Reading a minibinder's interface with an RGS domain

Our starting design was a 92-residue, three-helix minibinder, sitting against a largely helical face of the RGS domain of RGS domain-containing serine/threonine-protein kinase A from Dictyostelium discoideum. All structures and binding outcomes here were computed, and none was checked by experiment.

Target sequence: KFIETITDPTTLNSFRSFMENTQSNENLEFFLEVKRFNTIQDQVLLKHTCDDIWRRFFDDLAVTQLCVESSLKKLINNRRENPTHSMFNEVLDLLLDDIVCDAFRNYISSPFNPEWK

Starting design: SEAEEEALILDFLEELREKGEELQTDPEALEAHKKRVREKARKKAEEEGGPPLTPEELEAEAEEALSQFDNFLSFVDYLMNQVRIEAALAAQ

Here is the predicted structure of the unmutated complex.
């Protein structure tokens, strides 16, 4: 049954919709933005992009604020002075961890999976 | 563009696959993951207003997550293959 569900092309679109509709979209957007950030070699552009990521995902007024413990948020804020391609690694690991355990299990049992419901 | 979106989705799925494989091959990573699963279960029980989970219930949550690794990796492999098929068809 699971295999039959996966072979339907609409399953991939349903997974995308599930990520968007369960407020996991911020996690995906952050992952993709960090991938772009890691391609930047110019340090001035890197710092500007780092500050943009902060405003989008970490700042207390951010529209797409990540749900991250304040101690980790403070650590990221300290790293902004001298950004590196490893500075977001702990946040990425936590978000991937959430997706590995929660999103797949939630998708399988959700109303967005037509084969399970 | 659609081609750019597909490439980003493949990168994302590859990172998920690598995370899943890391958890299967690195005992320290696996233990850290289990601790996070237990903590998330504890917080969820608190948010729902129920009694605190026992240590046995917390361990059961962690073992349930571990039991899903093969299914998770199969699901990720399937999605990567579907995106690659869609990309190849679009290129014709």
């Amino acid at each position: 049954k699971f295999i039959e569900t996966i072979t339907d092309p609409t399953t991939l679109n349903s997974f995308r919709s599930f990520m968007e509709n369960t407020q996991s979209n911020e996690n995906l957007e952050f992952f993709l933005e960090v991938k772009r950030f890691n391609t930047i070699q110019d340090q001035v552009l890197l710092k500007h992009t780092c500050d943009d990521i902060w405003r989008r995902f970490f700042d207390d007024l951010a529209v797409t604020q990540l749900c991250v413990e304040s101690s980790l948020k403070k650590l990221i804020n300290n790293r902004r002075e001298n950004p590196t391609h490893s500075m977001f690694n702990e946040v990425l690991d936590l978000l991937l961890d959430d997706i590995v355990c929660d999103a797949f299990r939630n998708y399988i049992s959700s109303p967005f999976n037509p084969e399970w419901k | 563009s659609e081609a750019e979106e597909e490439a980003l989705i493949l990168d994302f799925l590859e990172e998920l696959r690598e995370k899943g494989e890391e958890l299967q091959t690195d005992p320290e990573a696996l233990e850290a993951h289990k601790k996070r699963v237990r903590e998330k279960a504890r917080k969820k029980a608190e948010e729902e207003g129920g009694p605190p989970l026992t240590p046995e219930e917390l361990e059961a949550e962690a073992e349930e997550a571990l039991s899903q690794f093969d299914n998770f990796l199969s699901f990720v492999d399937y999605l990567m293959n579907q995106v690659r098929i869609e990309a190849a068809l679009a290129a014709q």

On helix 1, binder L8, F12 and L16 covered a hydrophobic patch formed by target L28, F31, L32, L96 and I99, while binder E15 and K19 made salt bridges to target K35 and D97, respectively. Helix 2 presented H33, R36 and K40 to the target's acidic D97, D98 and D102. Helix 3 laid N71, F72 and F75 across target V100, F104 and Y107. A script chose the edits, and each design was compared with the best so far, which I'll call the reference.

1. The E6H and K44R change was predicted to be neutral for binding. Binder position 6 had no stable contact before or after. R44, unlike the lysine, reached target Q23 and R105, but placing one positive charge beside another may have cancelled the benefit. The pose shifted, and the starting design remained the reference.

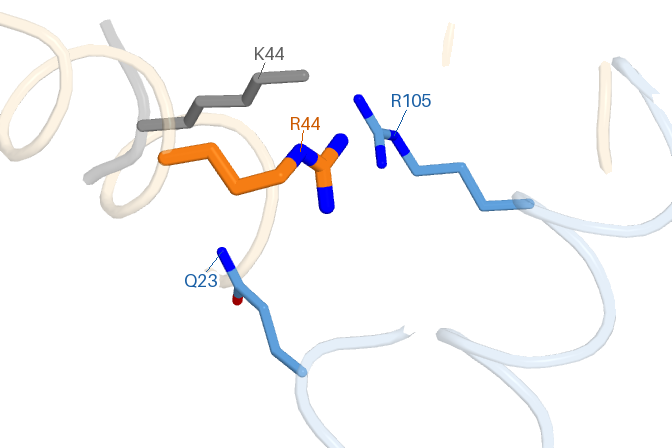
Binder edit K44R is shown near target Q23 and R105, with the old binder laid onto the new pose, the old side chain gray, the new one orange and target residues blue. Each close-up shows one of several predicted models, with close polar atoms joined by dashes; the text goes by what most predictions agree on, which may be fewer bonds.

2. Honestly, the H33Y, N71V, F72L and F75I mutant looked like a large step backward in the prediction. It could not be placed confidently on the target. Binder H33 had hydrogen-bonded to target D97, and the other residues had covered target V100, F104 and Y107. Disturbing both patches was probably too much, though no single edit could be blamed.

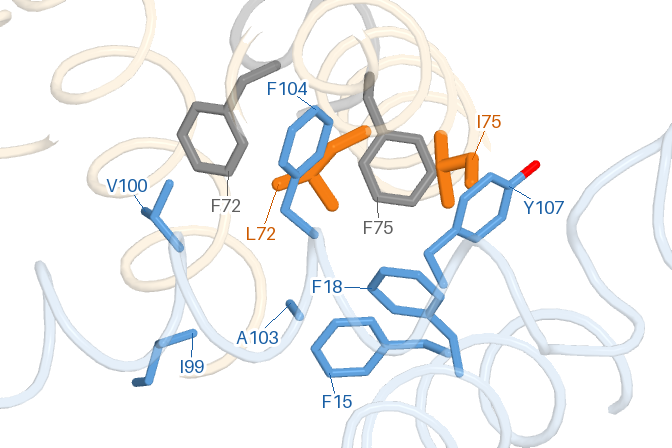
Binder edits F75I and F72L are shown with target residues including V100, F104 and Y107.

3. The predicted effect of H33K, E64Y, F75W and Y78T on binding was detrimental. No reliable pose emerged. Binder E64 and Y78 had lacked regular partners, so suspicion fell on losing the histidine at target D97, or on fitting a bulkier ring against target Y107.

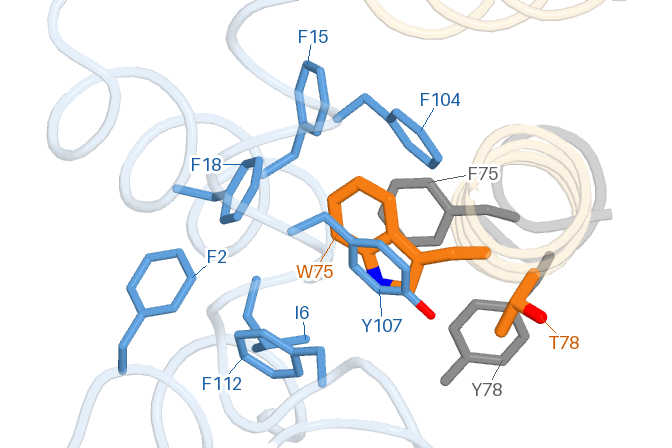
Binder edits F75W and Y78T appear with target residues including F18, Y107 and F112.

4. The E15Y, A32E and L53M change was predicted to hurt binding. Of these binder residues, only E15 had consistently touched the target, lying against its F31 and L96 and pairing with its K35. Tyrosine may have been too large for that spot, but the new pose was too uncertain to tell.

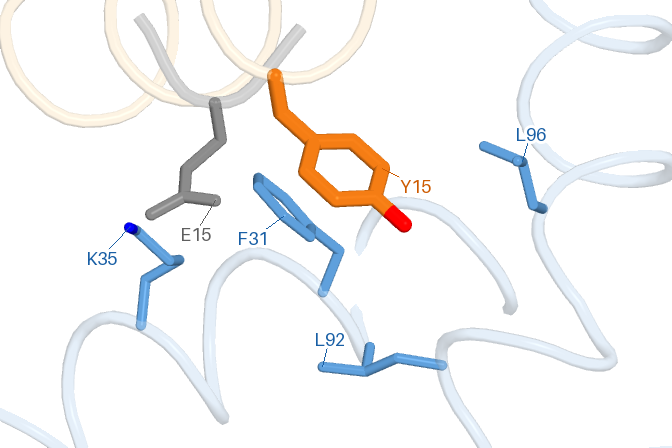
Binder edit E15Y is shown with target F31, K35, L92 and L96.

5. Honestly, the F12Q, H33G, E64K and Y78F mutant looked like a step backward for modelled binding. Its placement was unresolved. Binder F12 had nestled among target L28, F31 and I99, a greasy site that a polar glutamine probably suited poorly. Glycine also removed the side chain that had bonded to target D97, and may have loosened helix 2. The starting design was still the reference.

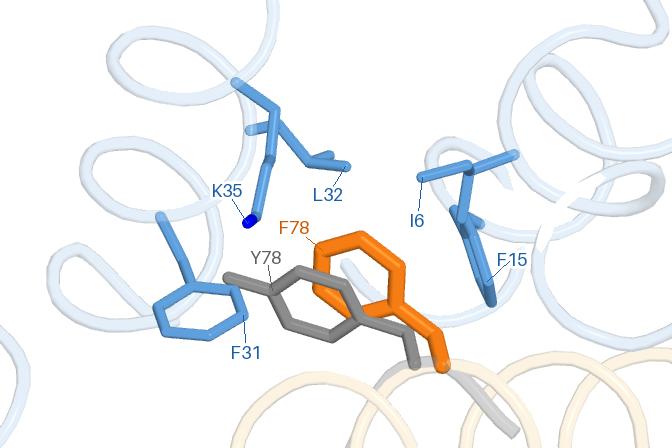
Binder edit Y78F appears with target I6, F15, F31, L32 and K35, with the old binder laid onto the new pose.

6. The computed effect of E15A and L73K on binding was favorable. Binder A15 gave up the salt bridge to target K35 but stayed against target F31 and L96, suggesting that a small, nonpolar, helix-friendly residue suited that surface better than a charge. Binder position 73 remained out of contact, while Y78 picked up target T11. Neither edit was tested alone, and both went into the new reference.

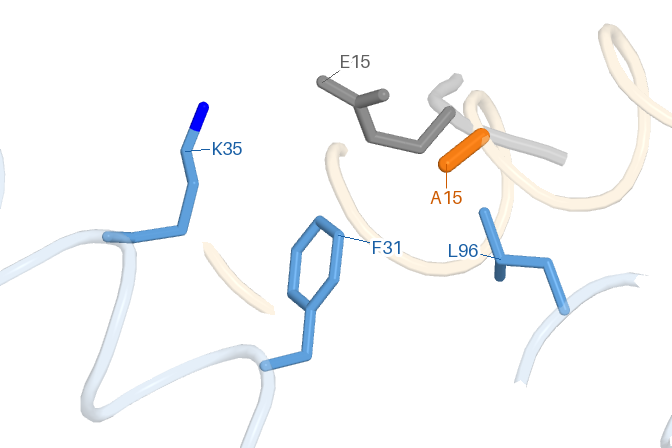
Binder edit E15A is shown beside target F31, K35 and L96.

7. The F12Q and Y78F change was predicted to hurt binding badly. The binder had no dependable pose. It had lost the ring that sat among target L28, F31 and I99, along with the hydroxyl of its Y78, a residue that now hydrogen-bonded to target T11 in the reference. Either loss could have mattered, since these edits were never separated.

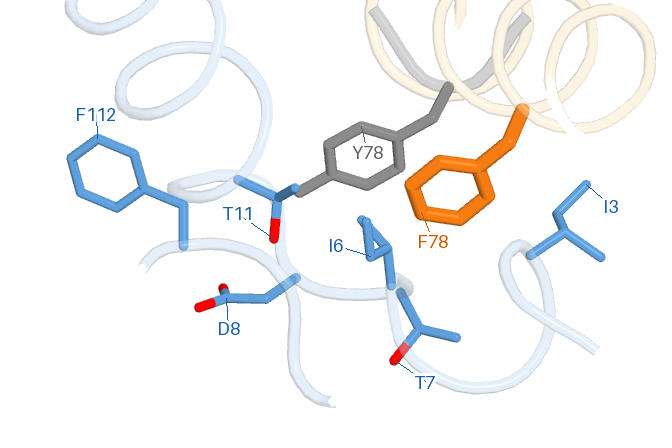
Binder edit Y78F is drawn with target residues including I6, T7 and T11.

8. Honestly, the F69E and N71M mutant looked like a setback in the prediction. Binder F69 had rested on target V100, and the glutamate now lay against V100 and F104, where burying a charge was probably costly. Binder N71 had no regular partner in this reference, whereas methionine reached target I108 and E115. Elsewhere, salt bridges from binder D11 to target K35 and from binder R36 to target D98 disappeared.

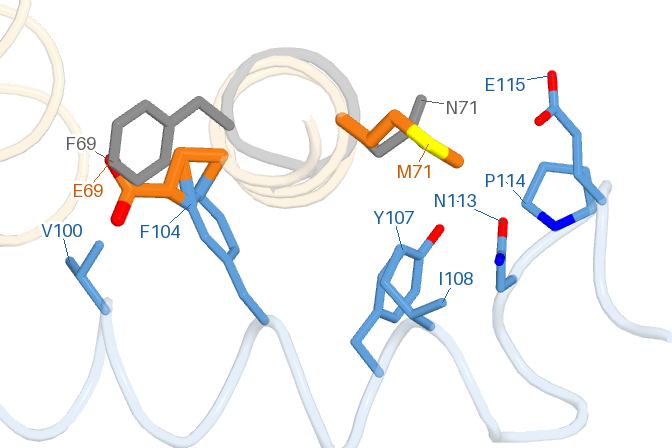
Binder edits N71M and F69E appear with target residues including V100, F104, I108 and E115.

9. The modelled effect of R36N and E86N on binding was detrimental. Binder R36 had formed salt bridges with target D97 and D98. Asparagine still hydrogen-bonded to both, but a neutral amide was presumably a poorer match for the acids. Binder position 86 also lost its hydrogen bond to target T7, and the pose shifted, with binder A15 and L16 leaving target L96.

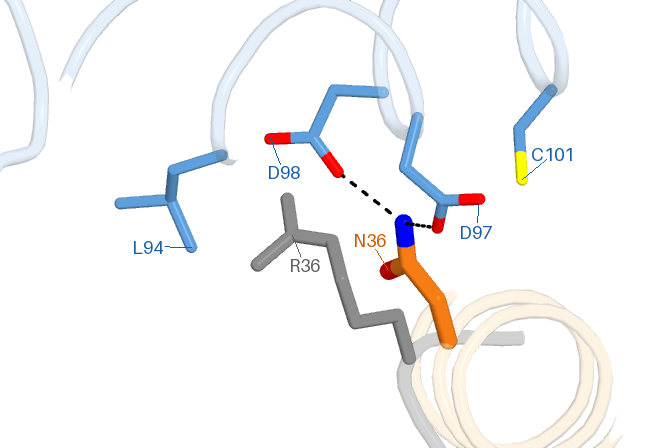
Binder edit R36N is shown with target L94, D97, D98 and C101.

10. The E2K, L16N and Q68Y change was predicted to weaken binding greatly. No convincing pose remained. Binder L16 had been tucked against target F18, L96 and I99, so a polar asparagine there was a plausible cause. Still, binder Q68 had touched target F104, and its replacement could have contributed too; E2 had held no lasting contact.

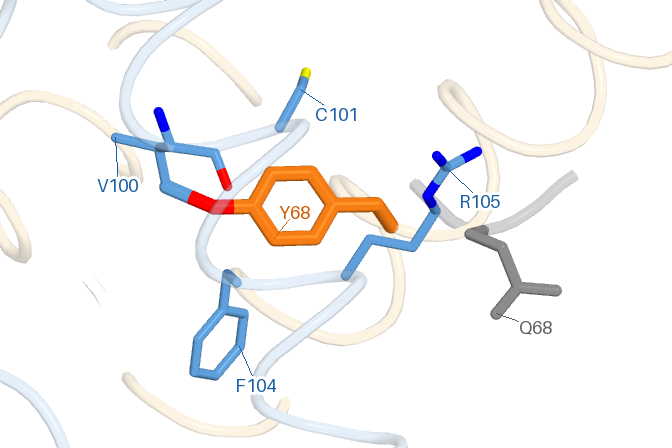
Binder edit Q68Y appears with target V100, C101, F104 and R105, with the old binder laid onto the new pose.

11. Honestly, the I9V and L16Y mutant looked like a major step backward for computed binding. Its position on the target was uncertain. Valine shortened a binder side chain that had touched target F2, while tyrosine may have overfilled the leucine's site at target F18, L96 and I99. Design 6 remained the reference.

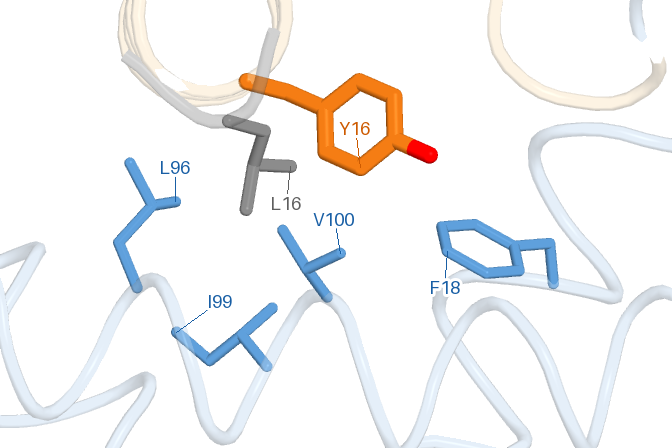
Binder edit L16Y is shown with target F18, L96, I99 and V100.

12. The predicted effect of N71F and F75Y on binding was detrimental. Binder F71 gained target F2, F104 and I108. Y75 hydrogen-bonded to target Y107 and found new neighbors, but lost the phenylalanine's contacts with target S14 and F18. The pose moved, and binder R36 lost its bridge to target D98. Added packing apparently did not make up for what was displaced.

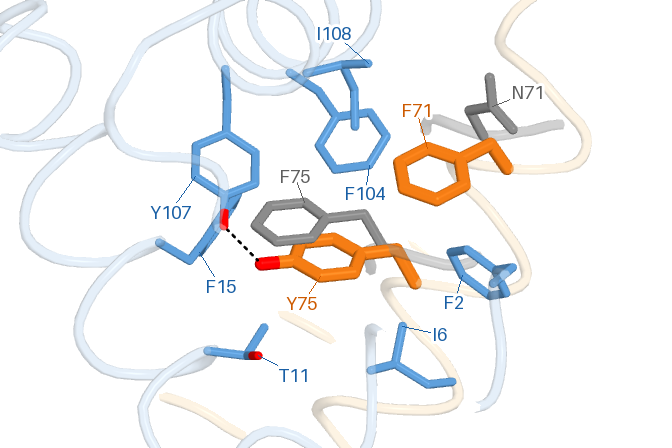
Binder edits F75Y and N71F are drawn with target residues including F2, F104, Y107 and I108.

13. The E5Y, R36K and F72L change was expected to hurt binding. Binder Y5 reached target I3 and L12, where glutamate had only grazed the start of the target chain. However, K36 bridged to target D97 without D98, and L72 kept target V100 but lost F18. The pose shifted, and the shorter reach of those side chains may have outweighed the gain.

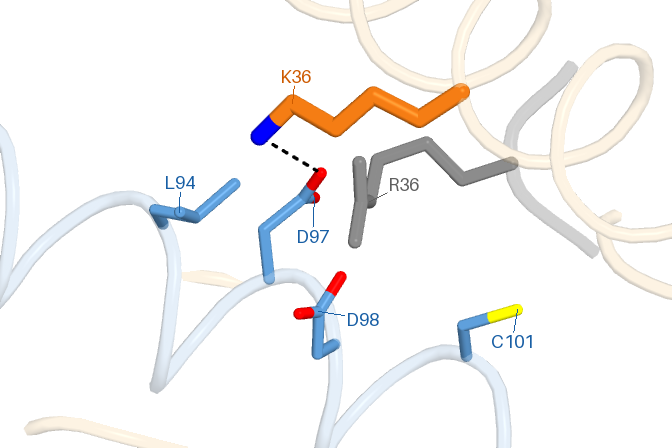
Binder edit R36K is shown beside target L94, D97, D98 and C101.

14. Honestly, the E6H, F69L, N71D and E86S mutant looked like a large improvement in the prediction. Binder position 6 went from brushing target T5 to resting on I6, and position 86 traded a hydrogen bond with target T7 for contact with T11. Binder L69 eased away from target V100, while D71 just skimmed target F104 and W116. Binder E2 and E5 also gained target I6. These modest differences did not explain so large a gain. All four edits entered the new reference.

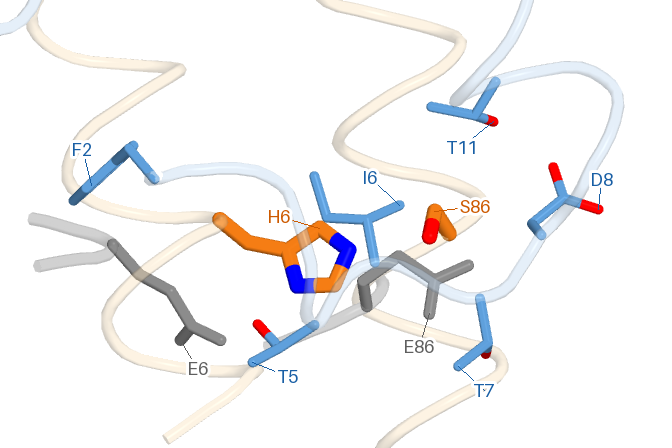
Binder edits E86S and E6H appear with target residues including T5, I6, T7 and T11.

15. The computed effect of R42K, K44R and L66A on binding was slightly favorable. Binder positions 42 and 66 stayed out of the interface. R44 added packing against target R105, with the like charges still close. K44R had also appeared in the neutral first design, so the source of this small gain was unclear. This design became the reference.

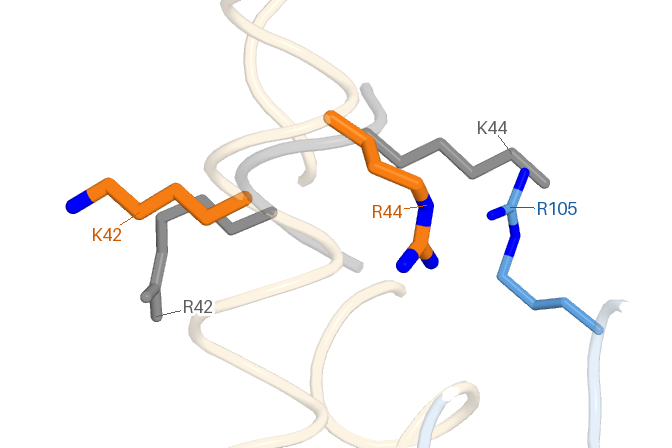
Binder edits K44R and R42K are shown with target R105.

16. The Q82F, V83Y and I85F change was predicted to hurt binding. Binder V83 had leaned on target L12, Q82 had grazed it, and I85 had been free. The new rings reached target F2, I3, I6, F15 and M19, but the pose shifted and binder I9 and L13 lost target F15. Helix 3 may have been competing with helix 1 for the same surface. The edits were dropped.

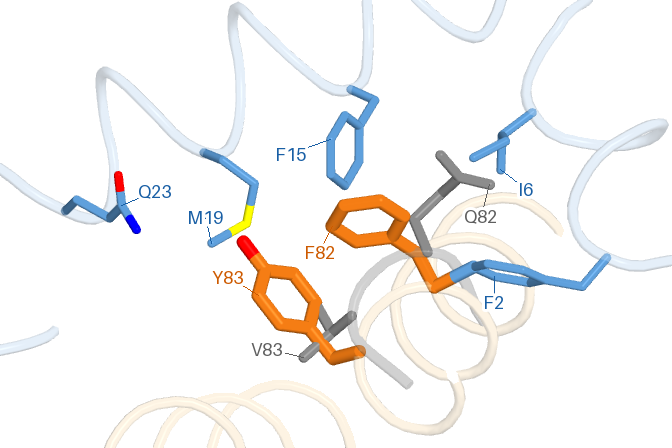
Binder edits Q82F and V83Y appear with target F2, I6, F15, M19 and Q23, with the old binder laid onto the new pose.

The best design overall was design 15, predicted to bind far better than the start, with a confidently modelled interface. It carried E6H, E15A, R42K, K44R, L66A, F69L, N71D, L73K and E86S.

Final design: SEAEEHALILDFLEALREKGEELQTDPEALEAHKKRVREKAKKRAEEEGGPPLTPEELEAEAEEAASQLDDFKSFVDYLMNQVRISAALAAQ

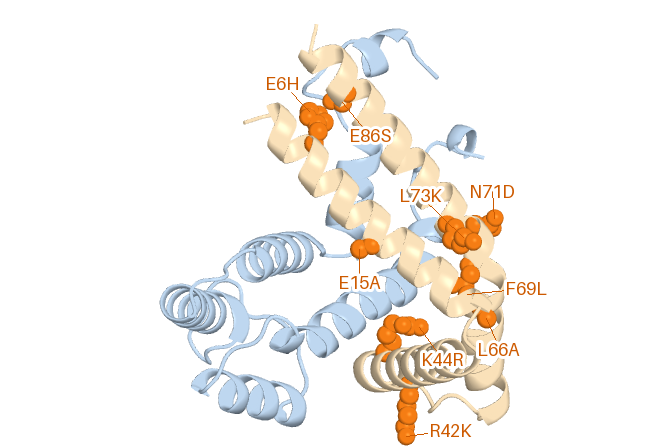
The final complex is shown with the target pale blue, the binder pale orange and side chains that differ from the start as orange spheres.

So what did this target want? Because edits came in groups, the lessons for single positions are inferences. On helix 1, the predictions favored well-fitted hydrophobic residues: binder F12 against target M19, L28, F31 and I99, binder L16 against target F18, L96 and I99, and a small A15 alongside. At the edges, binder D11 paired with target K35, and binder K19 with target D93 and D97.

On helix 2, they favored hydrogen bonding and positive charge, with binder H33, R36 and K40 facing target D97, D98 and D102. On helix 3, they favored keeping binder F72 against target V100 and A103, F75 among target F18, Y107, F112 and W116, and Y78 hydrogen-bonded to target S14. Binder D71 paired with target K117 in the final model, whereas every design with a hydrophobic residue there ranked lower.

The predictions argued against polar replacements at binder positions 12 and 16, tyrosine at 15 or 16, a charge at 69, replacing H33 or R36, and crowding the end of helix 3 with rings. Overall, they favored side chains matched in size and charge to each patch over ones that simply touched more of the target.